The target is a putative toxin component of a toxin-antitoxin system, a PIN family protein from Tenggerimyces flavus, or possibly one domain of it.

Target sequence: MPSPRRVIIDPNVWISALINPRGVPAQVVQLVMAGDIVPLVTAELLNELGGVLQRPKFRRWIKLEDAVAFVDALRLHSETVETAPPTQTTRDPKDVYLVAMSEASGAQIITGDADLLDAELQPPAVTPQQFLATWNG

Starting binder: MKSEEFRKLLLELLDELEEVAKDDPYFMEVARKIKKHVERNKDESSSRYLLAAVYMFLIASKESEEVRELAEKYKKKFKEIAKEAKQ

Predicted structure:
Amino acid sequence: MPSPRRVIIDPNVWISALINPRGVPAQVVQLVMAGDIVPLVTAELLNELGGVLQRPKFRRWIKLEDAVAFVDALRLHSETVETAPPTQTTRDPKDVYLVAMSEASGAQIITGDADLLDAELQPPAVTPQQFLATWNG
Amino acid sequence: MKSEEFRKLLLELLDELEEVAKDDPYFMEVARKIKKHVERNKDESSSRYLLAAVYMFLIASKESEEVRELAEKYKKKFKEIAKEAKQ
Repeated sequence: MPSPRRVIIDPNVWISALINPRGVPAQVVQLVMAGDIVPLVTAELLNELGGVLQRPKFRRWIKLEDAVAFVDALRLHSETVETAPPTQTTRDPKDVYLVAMSEASGAQIITGDADLLDAELQPPAVTPQQFLATWNG
Repeated sequence: MKSEEFRKLLLELLDELEEVAKDDPYFMEVARKIKKHVERNKDESSSRYLLAAVYMFLIASKESEEVRELAEKYKKKFKEIAKEAKQ
């Protein structure tokens, strides 16, 4: 059986999808929920996502209980990637772990971060909109 | 066995969500896509069904009171099953 395509979803894309379920980032996350793609994670990714969602300003859009449950469910479901320090570079040190995940897995990073998009990574990072454009119906 | 219990509960949730959200085509389409996948794929893990359910609960919180109340009903059912499966 062919396996679903494995992807790396930037925590900010996860967050945007949860805040606005009708936006473009949400369409990528809905492919995950429909079983069409498989999100890869690490402890670092999940800790960043969980930490951001627990900040008080997000209570306007997301109950704390729901944010915690989502991150816990994502941890239980998602494929964990073991990484090594990456050989490819990015300008923002906080993004290095995403590059490491991509190098270890071969999976593409889906992000709105210009530093990652401009880094000429292999495979190249793409925006949610760019990713969905190749995911035609 | 326990995976099938999660699967059945998710399908029940999605069926009821389609009924109560029929005047919201976007929300119905999200539920329909997940339902189609779950119906076609019977050998998935409990965590897979739980993730889909929790996602639906999260986006349901932004919908009508009827949708939110339905989500709370199922949230309790999923929590009970998930708590027992985790132990």

All structures and binding effects described here are predicted by computation, and none has been measured.

## Round 1

A52F/Y55R is predicted to destabilize the complex severely. In the starting binder, Y55 on helix 3 lies against target L18, V29, Q30, M33 and F70 and hydrogen bonds to Q30, while A52 only grazes M33. The mutant yields no reliable bound structure, so its contacts are unknown. A charge in this largely nonpolar patch is a plausible cause, as is crowding by phenylalanine. The starting design remains the running best.

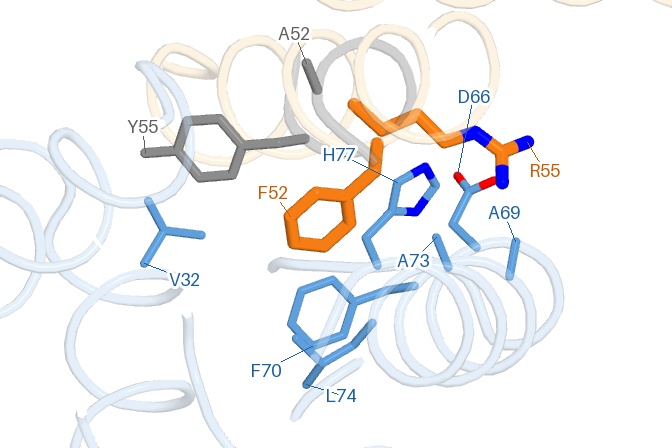
Y55R and A52F near target F70, A73 and L74, with old side chains in gray, new ones in orange and target residues in blue. Each close-up shows one of several predicted models, with close polar atoms joined by dashes; the description keeps to bonds found in a majority of the models.

## Round 2

With Y26H/I34M/K62E, computed binding goes down sharply. Binder Y26, on helix 2, hydrogen bonds to target Q30 and the backbone of P21, and rests on P21 and R22. The shorter histidine keeps only the R22 contact. Glutamate at binder position 62 gives up the lysine's packing on target P21 and its bond to the W61 backbone, while methionine at 34 still meets target M33. Losing both holds on the P21 loop probably matters most.

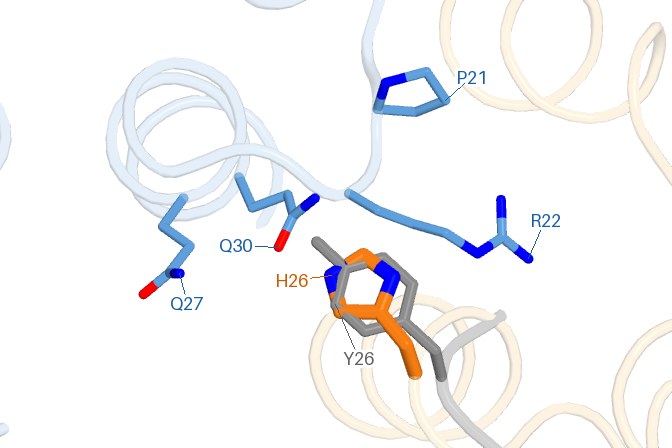
Y26H beside target P21, R22 and Q30.

## Round 3

I34M/L51I/Y55W brings a large predicted loss. Binder L51, on helix 3, sits among target M33, F70, A73, L74 and H77, and isoleucine reaches all but F70. Tryptophan at 55 shifts toward target A17 and A26, leaving L18, F70 and the hydrogen bond to Q30. Binder L58 loses F70 too. The new residues are still hydrophobic, which suggests that shape matters here as well as chemistry.

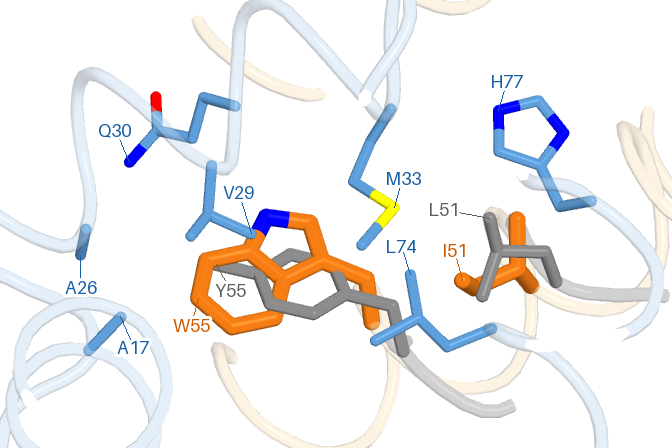
Y55W and L51I with target A17, A26, Q30, M33 and L74.

## Round 4

Predicted affinity decreases steeply with L51D/S61V. No dependable model of the complex emerges. Binder S61 has no persistent target contact to lose, so the likelier cause is the aspartate: burying a carboxylate in the leucine's mostly nonpolar pocket would strip away its water with little in return.

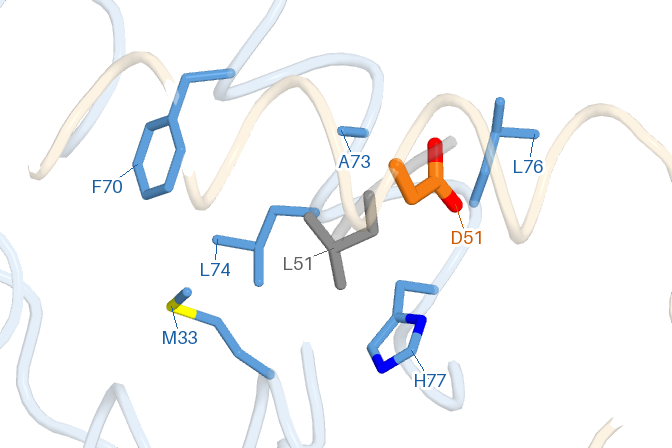
L51D amid target M33, F70, A73, L74 and H77.

## Round 5

H37F/S61E/L70V is predicted to stabilize the complex. Phenylalanine at 37, on helix 2, gives up the histidine's hydrogen bond to the backbone of target A34 but still covers A34 and G35, small residues that can let a flat ring lie close. Binder E61 adds a salt bridge to target K63, although it also approaches the like-charged D66. Binder position 70 has no lasting target contact before or after. The ring and the ion pair are both plausible contributors, and all three mutations enter the running best.

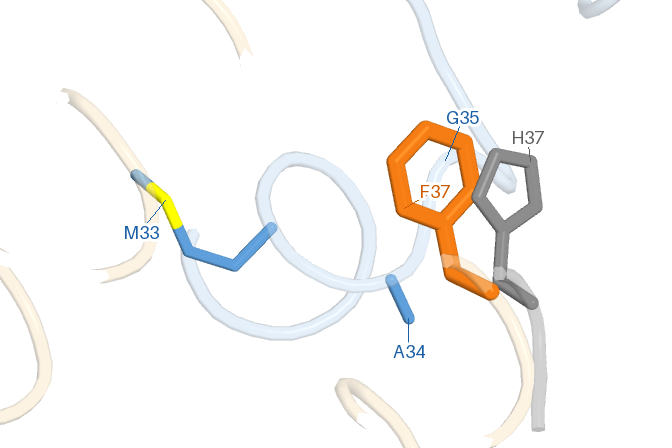
H37F next to target M33, A34 and G35.

## Round 6

Y26N/S47Q is inferior to the running best by the score. Like histidine, asparagine at 26 retains target R22 but loses the packing on P21 and both hydrogen bonds. Glutamine at 47 touches target L76 and H77 just as serine does. The tyrosine's ability to link P21 with Q30 therefore seems hard to reproduce with a shorter polar side chain.

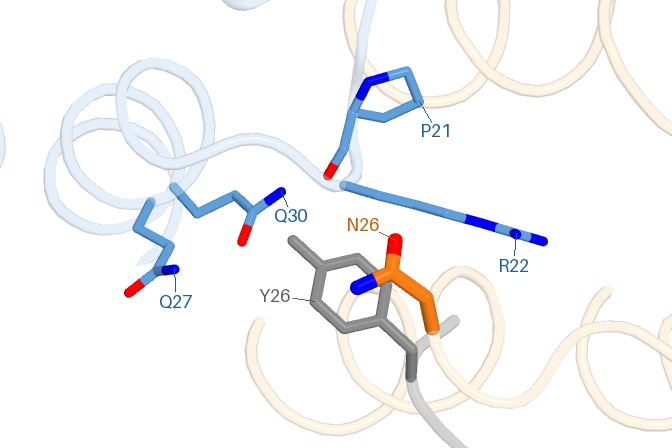
Y26N with target P21, R22, Q27 and Q30.

## Round 7

F37W/V54F/L58W sends computed binding far down. Binder W37 covers the same two target residues as before. W58 gains target L53 and a hydrogen bond to the L18 backbone, but drops D66. Meanwhile, binder positions 54 and 55 both lose target F70. Two bulky rings a turn apart on helix 3 may keep it from settling against the target, outweighing the new contacts.

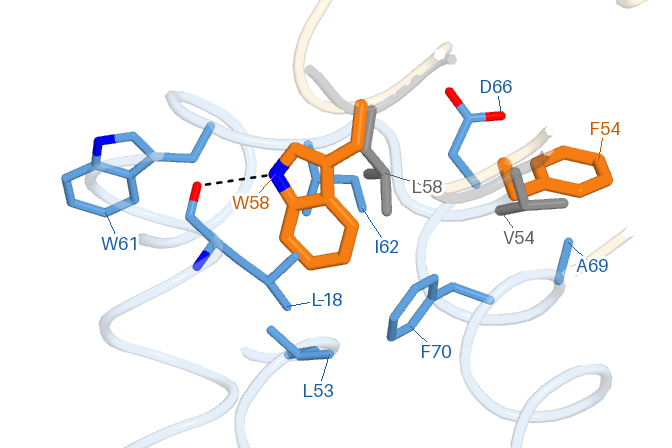
L58W and V54F among target L18, L53, I62, A69 and F70.

## Round 8

F37Y/L50I leaves predicted affinity essentially unchanged. Tyrosine lies on target A34 and G35 as phenylalanine does, and its hydroxyl adds no bond to the target. Either residue at binder position 50 only brushes target A73. Both sites appear to tolerate these conservative swaps, but neither mutation is kept.

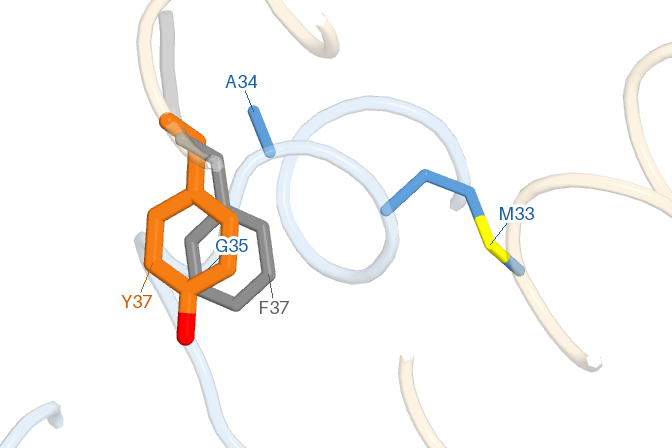
F37Y against target A34 and G35.

## Round 9

The result of E61L/E63V/K79I is a predicted loss. Three salt bridges disappear: binder E61 to target K63, binder E63 to target R22, and binder K79 to target E65. Leucine still leans on K63, but the other replacements make little or no contact. Binder K75 picks up E65, apparently without making up the difference. Nonpolar side chains seem poor partners for this charged rim.

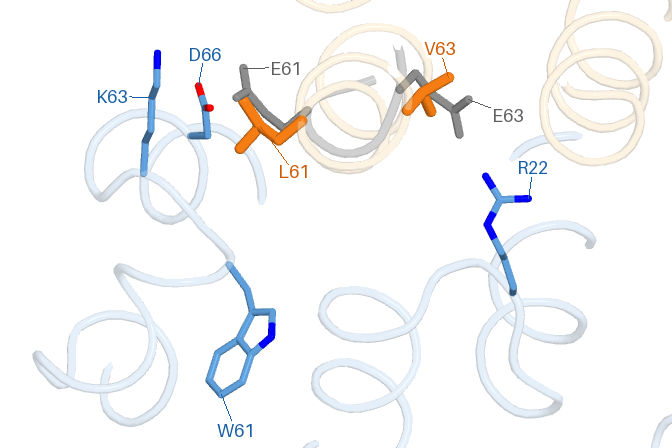
E61L and E63V near target R22, K63 and D66.

## Round 10

Predicted affinity increases with R48S/L58I/I59F. Serine at 48 trades the arginine's hydrogen bonds to the backbone of target V32 and M33 for one to H77. Binder I58 keeps the leucine's partners, target L18, I62, D66 and F70, and F59 stays on target P21, where an aromatic face may suit the proline ring. Binder K75 also gains a salt bridge to target E65, and binder E61 no longer lies close to target D66. The credit cannot be divided among the three mutations, and all pass into the running best.

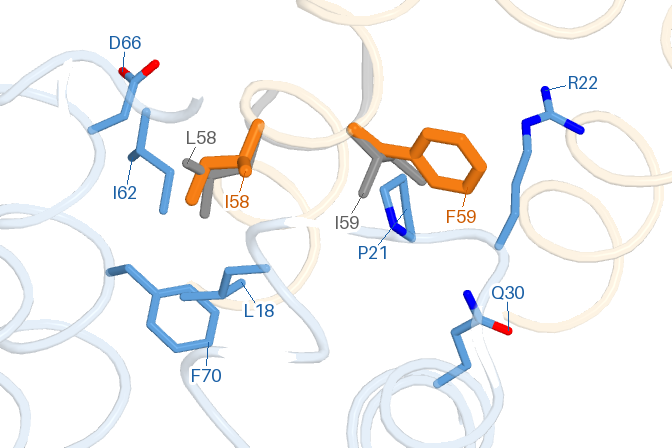
L58I and I59F with target L18, P21, I62 and F70.

## Round 11

F37I/L50M/L51F is predicted to destabilize the complex. Phenylalanine at 51 keeps all the leucine's partners and adds target W14, but there are losses nearby. Binder position 50 loosens from target A73, and binder S47 loses a hydrogen bond it now makes to the backbone of target L76. Isoleucine at 37 meets target A34 but misses G35. The larger residue at 51 may be nudging the start of helix 3 out of place.

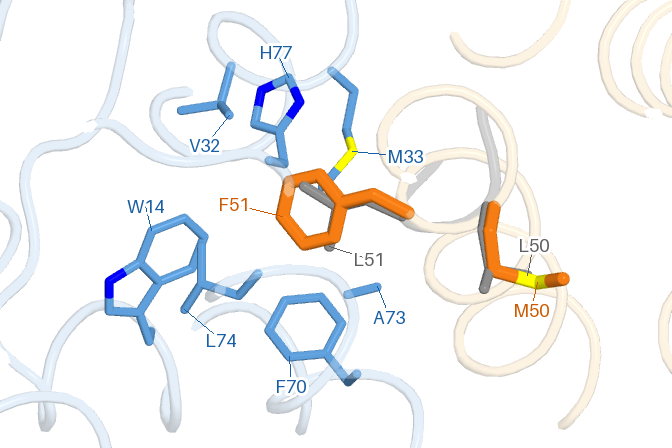
L51F and L50M with target W14, M33, F70 and A73.

## Round 12

Computed binding goes down with I34L/L51Y. Leucine at 34 preserves the contact with target M33, and tyrosine at 51 adds target V32 to the existing partners. Once again, binder S47 loses its bond to target L76 and binder L50 slips off target A73. The same pattern with two different rings supports the inference that leucine fits this pocket better.

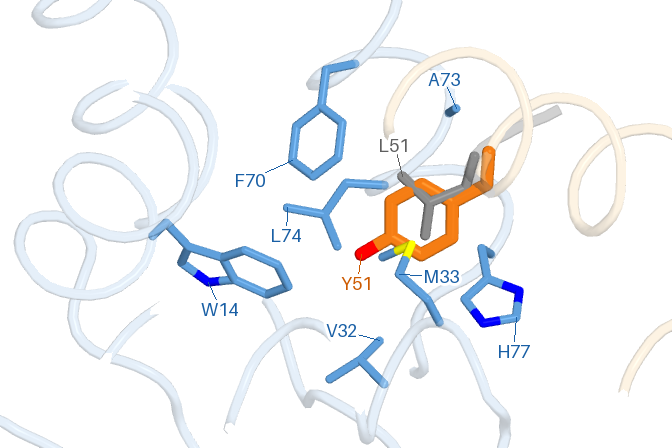
L51Y among target V32, M33, F70 and H77.

## Round 13

By the score, F37L/V54A/F59Y is inferior to the running best. Binder L37 fails to reach target G35 and A54 loses target A69, while Y59 stays on target P21. Binder R40 gains a hydrogen bond to the backbone of target A34, but binder Y26 and S47 lose theirs to target Q30 and L76. Thinner packing at 37 and 54 is a reasonable explanation, though neither change is tested alone.

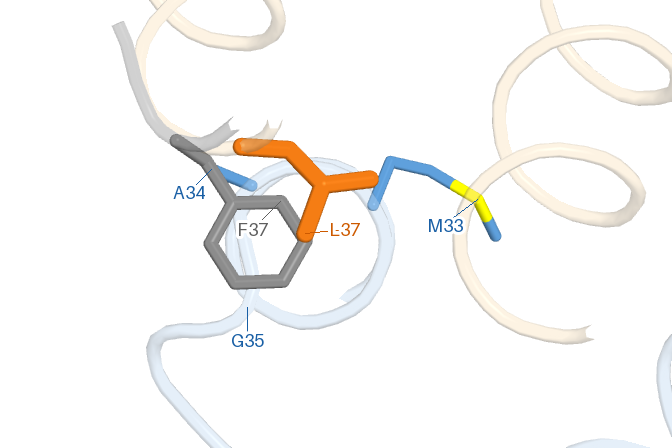
F37L beside target M33, A34 and G35.

## Round 14

L51M/F59Y/E63F produces a heavy predicted loss. Binder M51 and Y59 keep their predecessors' partners. Phenylalanine at 63, however, cannot form the salt bridge to target R22 and hardly meets it, and binder Y55 comes away from target F70. Both losses could contribute, but the contacts do not fully explain so large a drop.

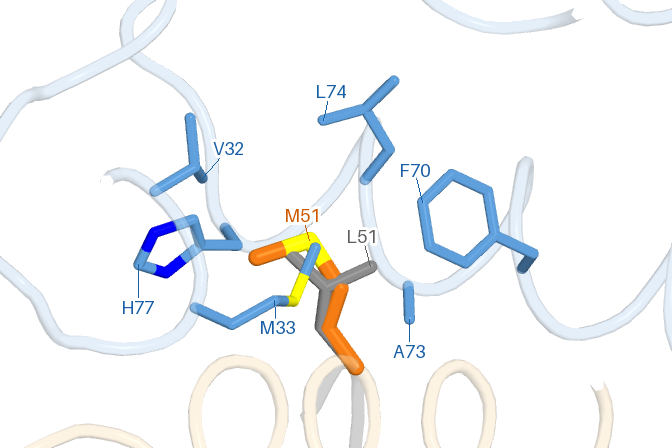
L51M with target M33, F70, A73, L74 and H77.

## Round 15

With I34Q/Y55R/E61Y, predicted affinity decreases greatly. Arginine at 55 still hydrogen bonds to target Q30 and touches M33, but abandons L18, V29 and F70. Binder Q34 only skims the target, and Y61 replaces the salt bridge to target K63 with packing on W61 and K63. Helix 2 also rearranges its contacts around target Q30. As far as this combination shows, keeping the hydrogen bond at 55 is no substitute for the ring.

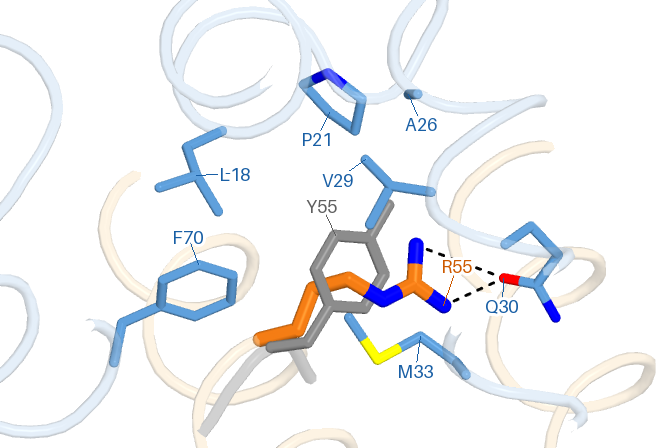
Y55R facing target L18, V29, Q30, M33 and F70.

## Round 16

I34Y/I58N/E63D is predicted to destabilize the complex strongly. Binder Y34 spreads over target Q30, M33 and A34, and D63 retains the salt bridge to target R22. Asparagine at 58 bonds to the backbone of target L18 but forfeits all the isoleucine's packing. Binder Y55 also loses target L18, and binder Y26 and S48 each lose a hydrogen bond. A polar side chain in the hydrophobic patch at 58 is the most likely cause.

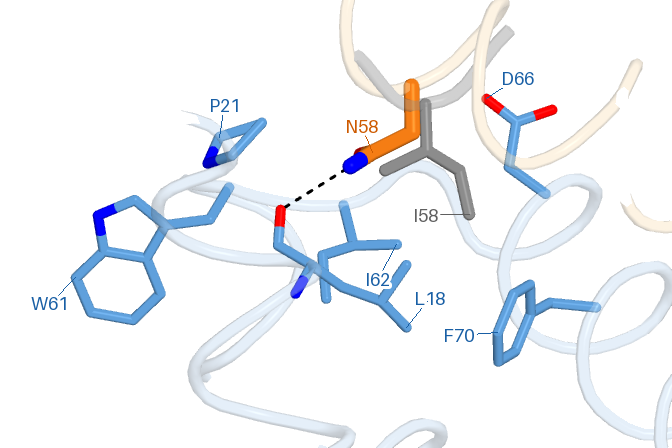
I58N with target L18, I62, D66 and F70.

## Round 17

E44L/S47A gives a predicted gain. Binder position 44, in the loop before helix 3, makes no sustained target contact as either residue. Alanine at 47 stays against target L76 but lacks the serine's hydrogen bond to its backbone. Binder V54 gains target D66, while binder L50 loosens from target A73. These contacts do not explain the gain, although alanine's preference for helices may help. Both mutations join the running best.

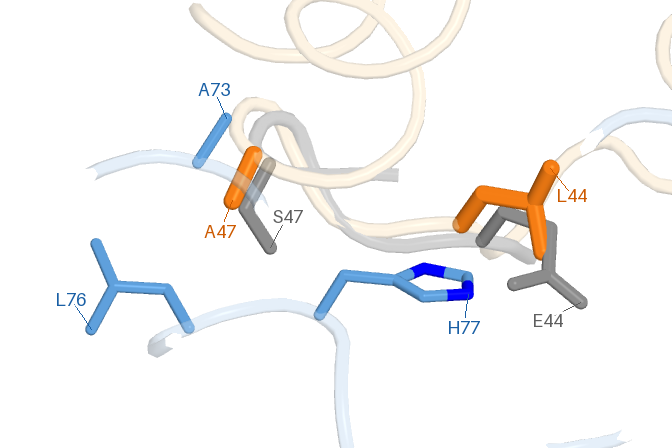
S47A and E44L with target A73, L76 and H77.

## Round 18

Computed binding holds about level with E29N/V54T. Binder position 29 has no regular partner on the target either way. Threonine, similar in shape to valine, keeps position 54 against target D66, A69 and F70. This partly polar site seems able to accept a hydroxyl. The running best is unchanged.

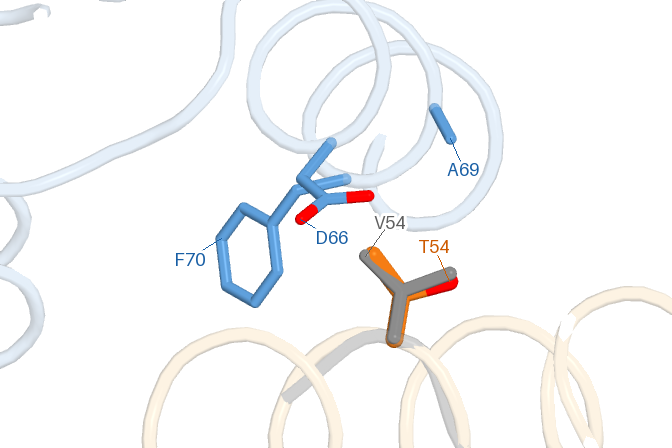
V54T against target D66, A69 and F70.

## Round 19

K8R/L50G/V54T is neither clearly superior nor inferior by the score. Threonine again preserves the contacts at 54. Binder position 8, on helix 1, makes no stable target contact, and position 50 only grazes target A73 as either leucine or glycine. That side chain appears to add little to the interface. None of these mutations is retained.

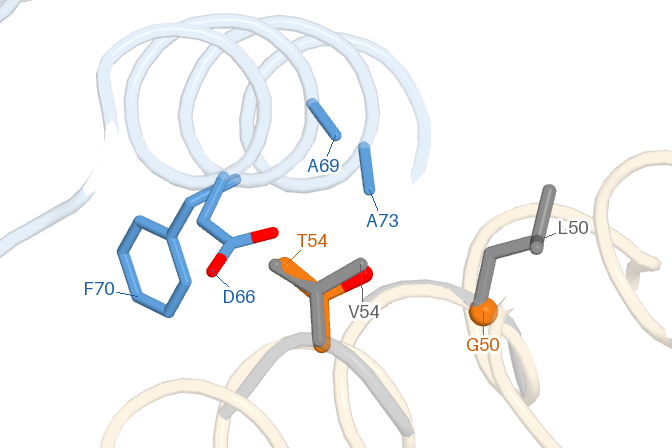
V54T and L50G with target D66, A69, F70 and A73.

## What the target asks of a binder

The best design overall comes from round 17 and carries H37F/E44L/S47A/R48S/L58I/I59F/S61E/L70V. Its predicted binding is far better than that of the starting binder, and its interface is modelled with confidence.

Final binder: MKSEEFRKLLLELLDELEEVAKDDPYFMEVARKIKKFVERNKDLSSASYLLAAVYMFIFAEKESEEVREVAEKYKKKFKEIAKEAKQ

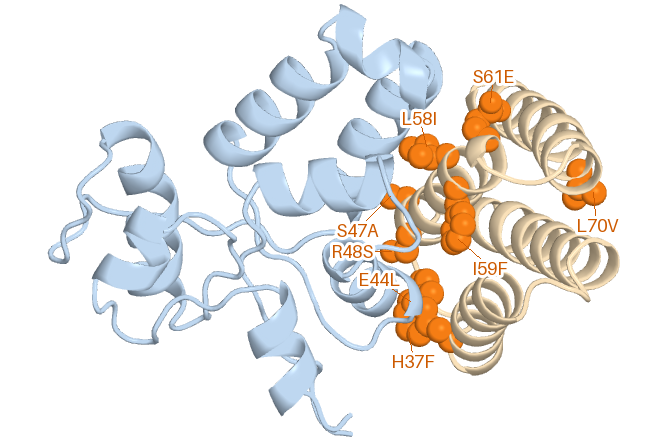
The whole final complex, with the target in pale blue, the binder in pale orange and side chains that differ from the start as orange spheres.

Because the mutations come in groups, preferences at single positions are inferences. The predictions favor a closely fitted hydrophobic strip on binder helix 3, centered on target F70. It needs leucine at 51 for the pocket between target M33 and L74, tyrosine at 55 to combine packing with a hydrogen bond to target Q30, and a medium aliphatic residue such as isoleucine at 58. Valine or threonine serves at 54.

Around this core, they favor binder Y26, F59 and K62 at the target's P21 loop, I34 on target M33, phenylalanine or tyrosine at 37 over target A34 and G35, and small residues at 47 and 48 beside target L76 and H77. The rim calls for complementary charges: binder D24 and E63 for target R22, binder E61 and E72 for target K63, and binder K75 and K79 for the acidic patch of target E65 and D66.

The predictions argue against charges at 51 or 55, a small polar residue at 58, larger rings in the core, shorter side chains at 26 and nonpolar replacements for the salt bridges. An added contact or hydrogen bond is unlikely to pay if the packing around it is lost.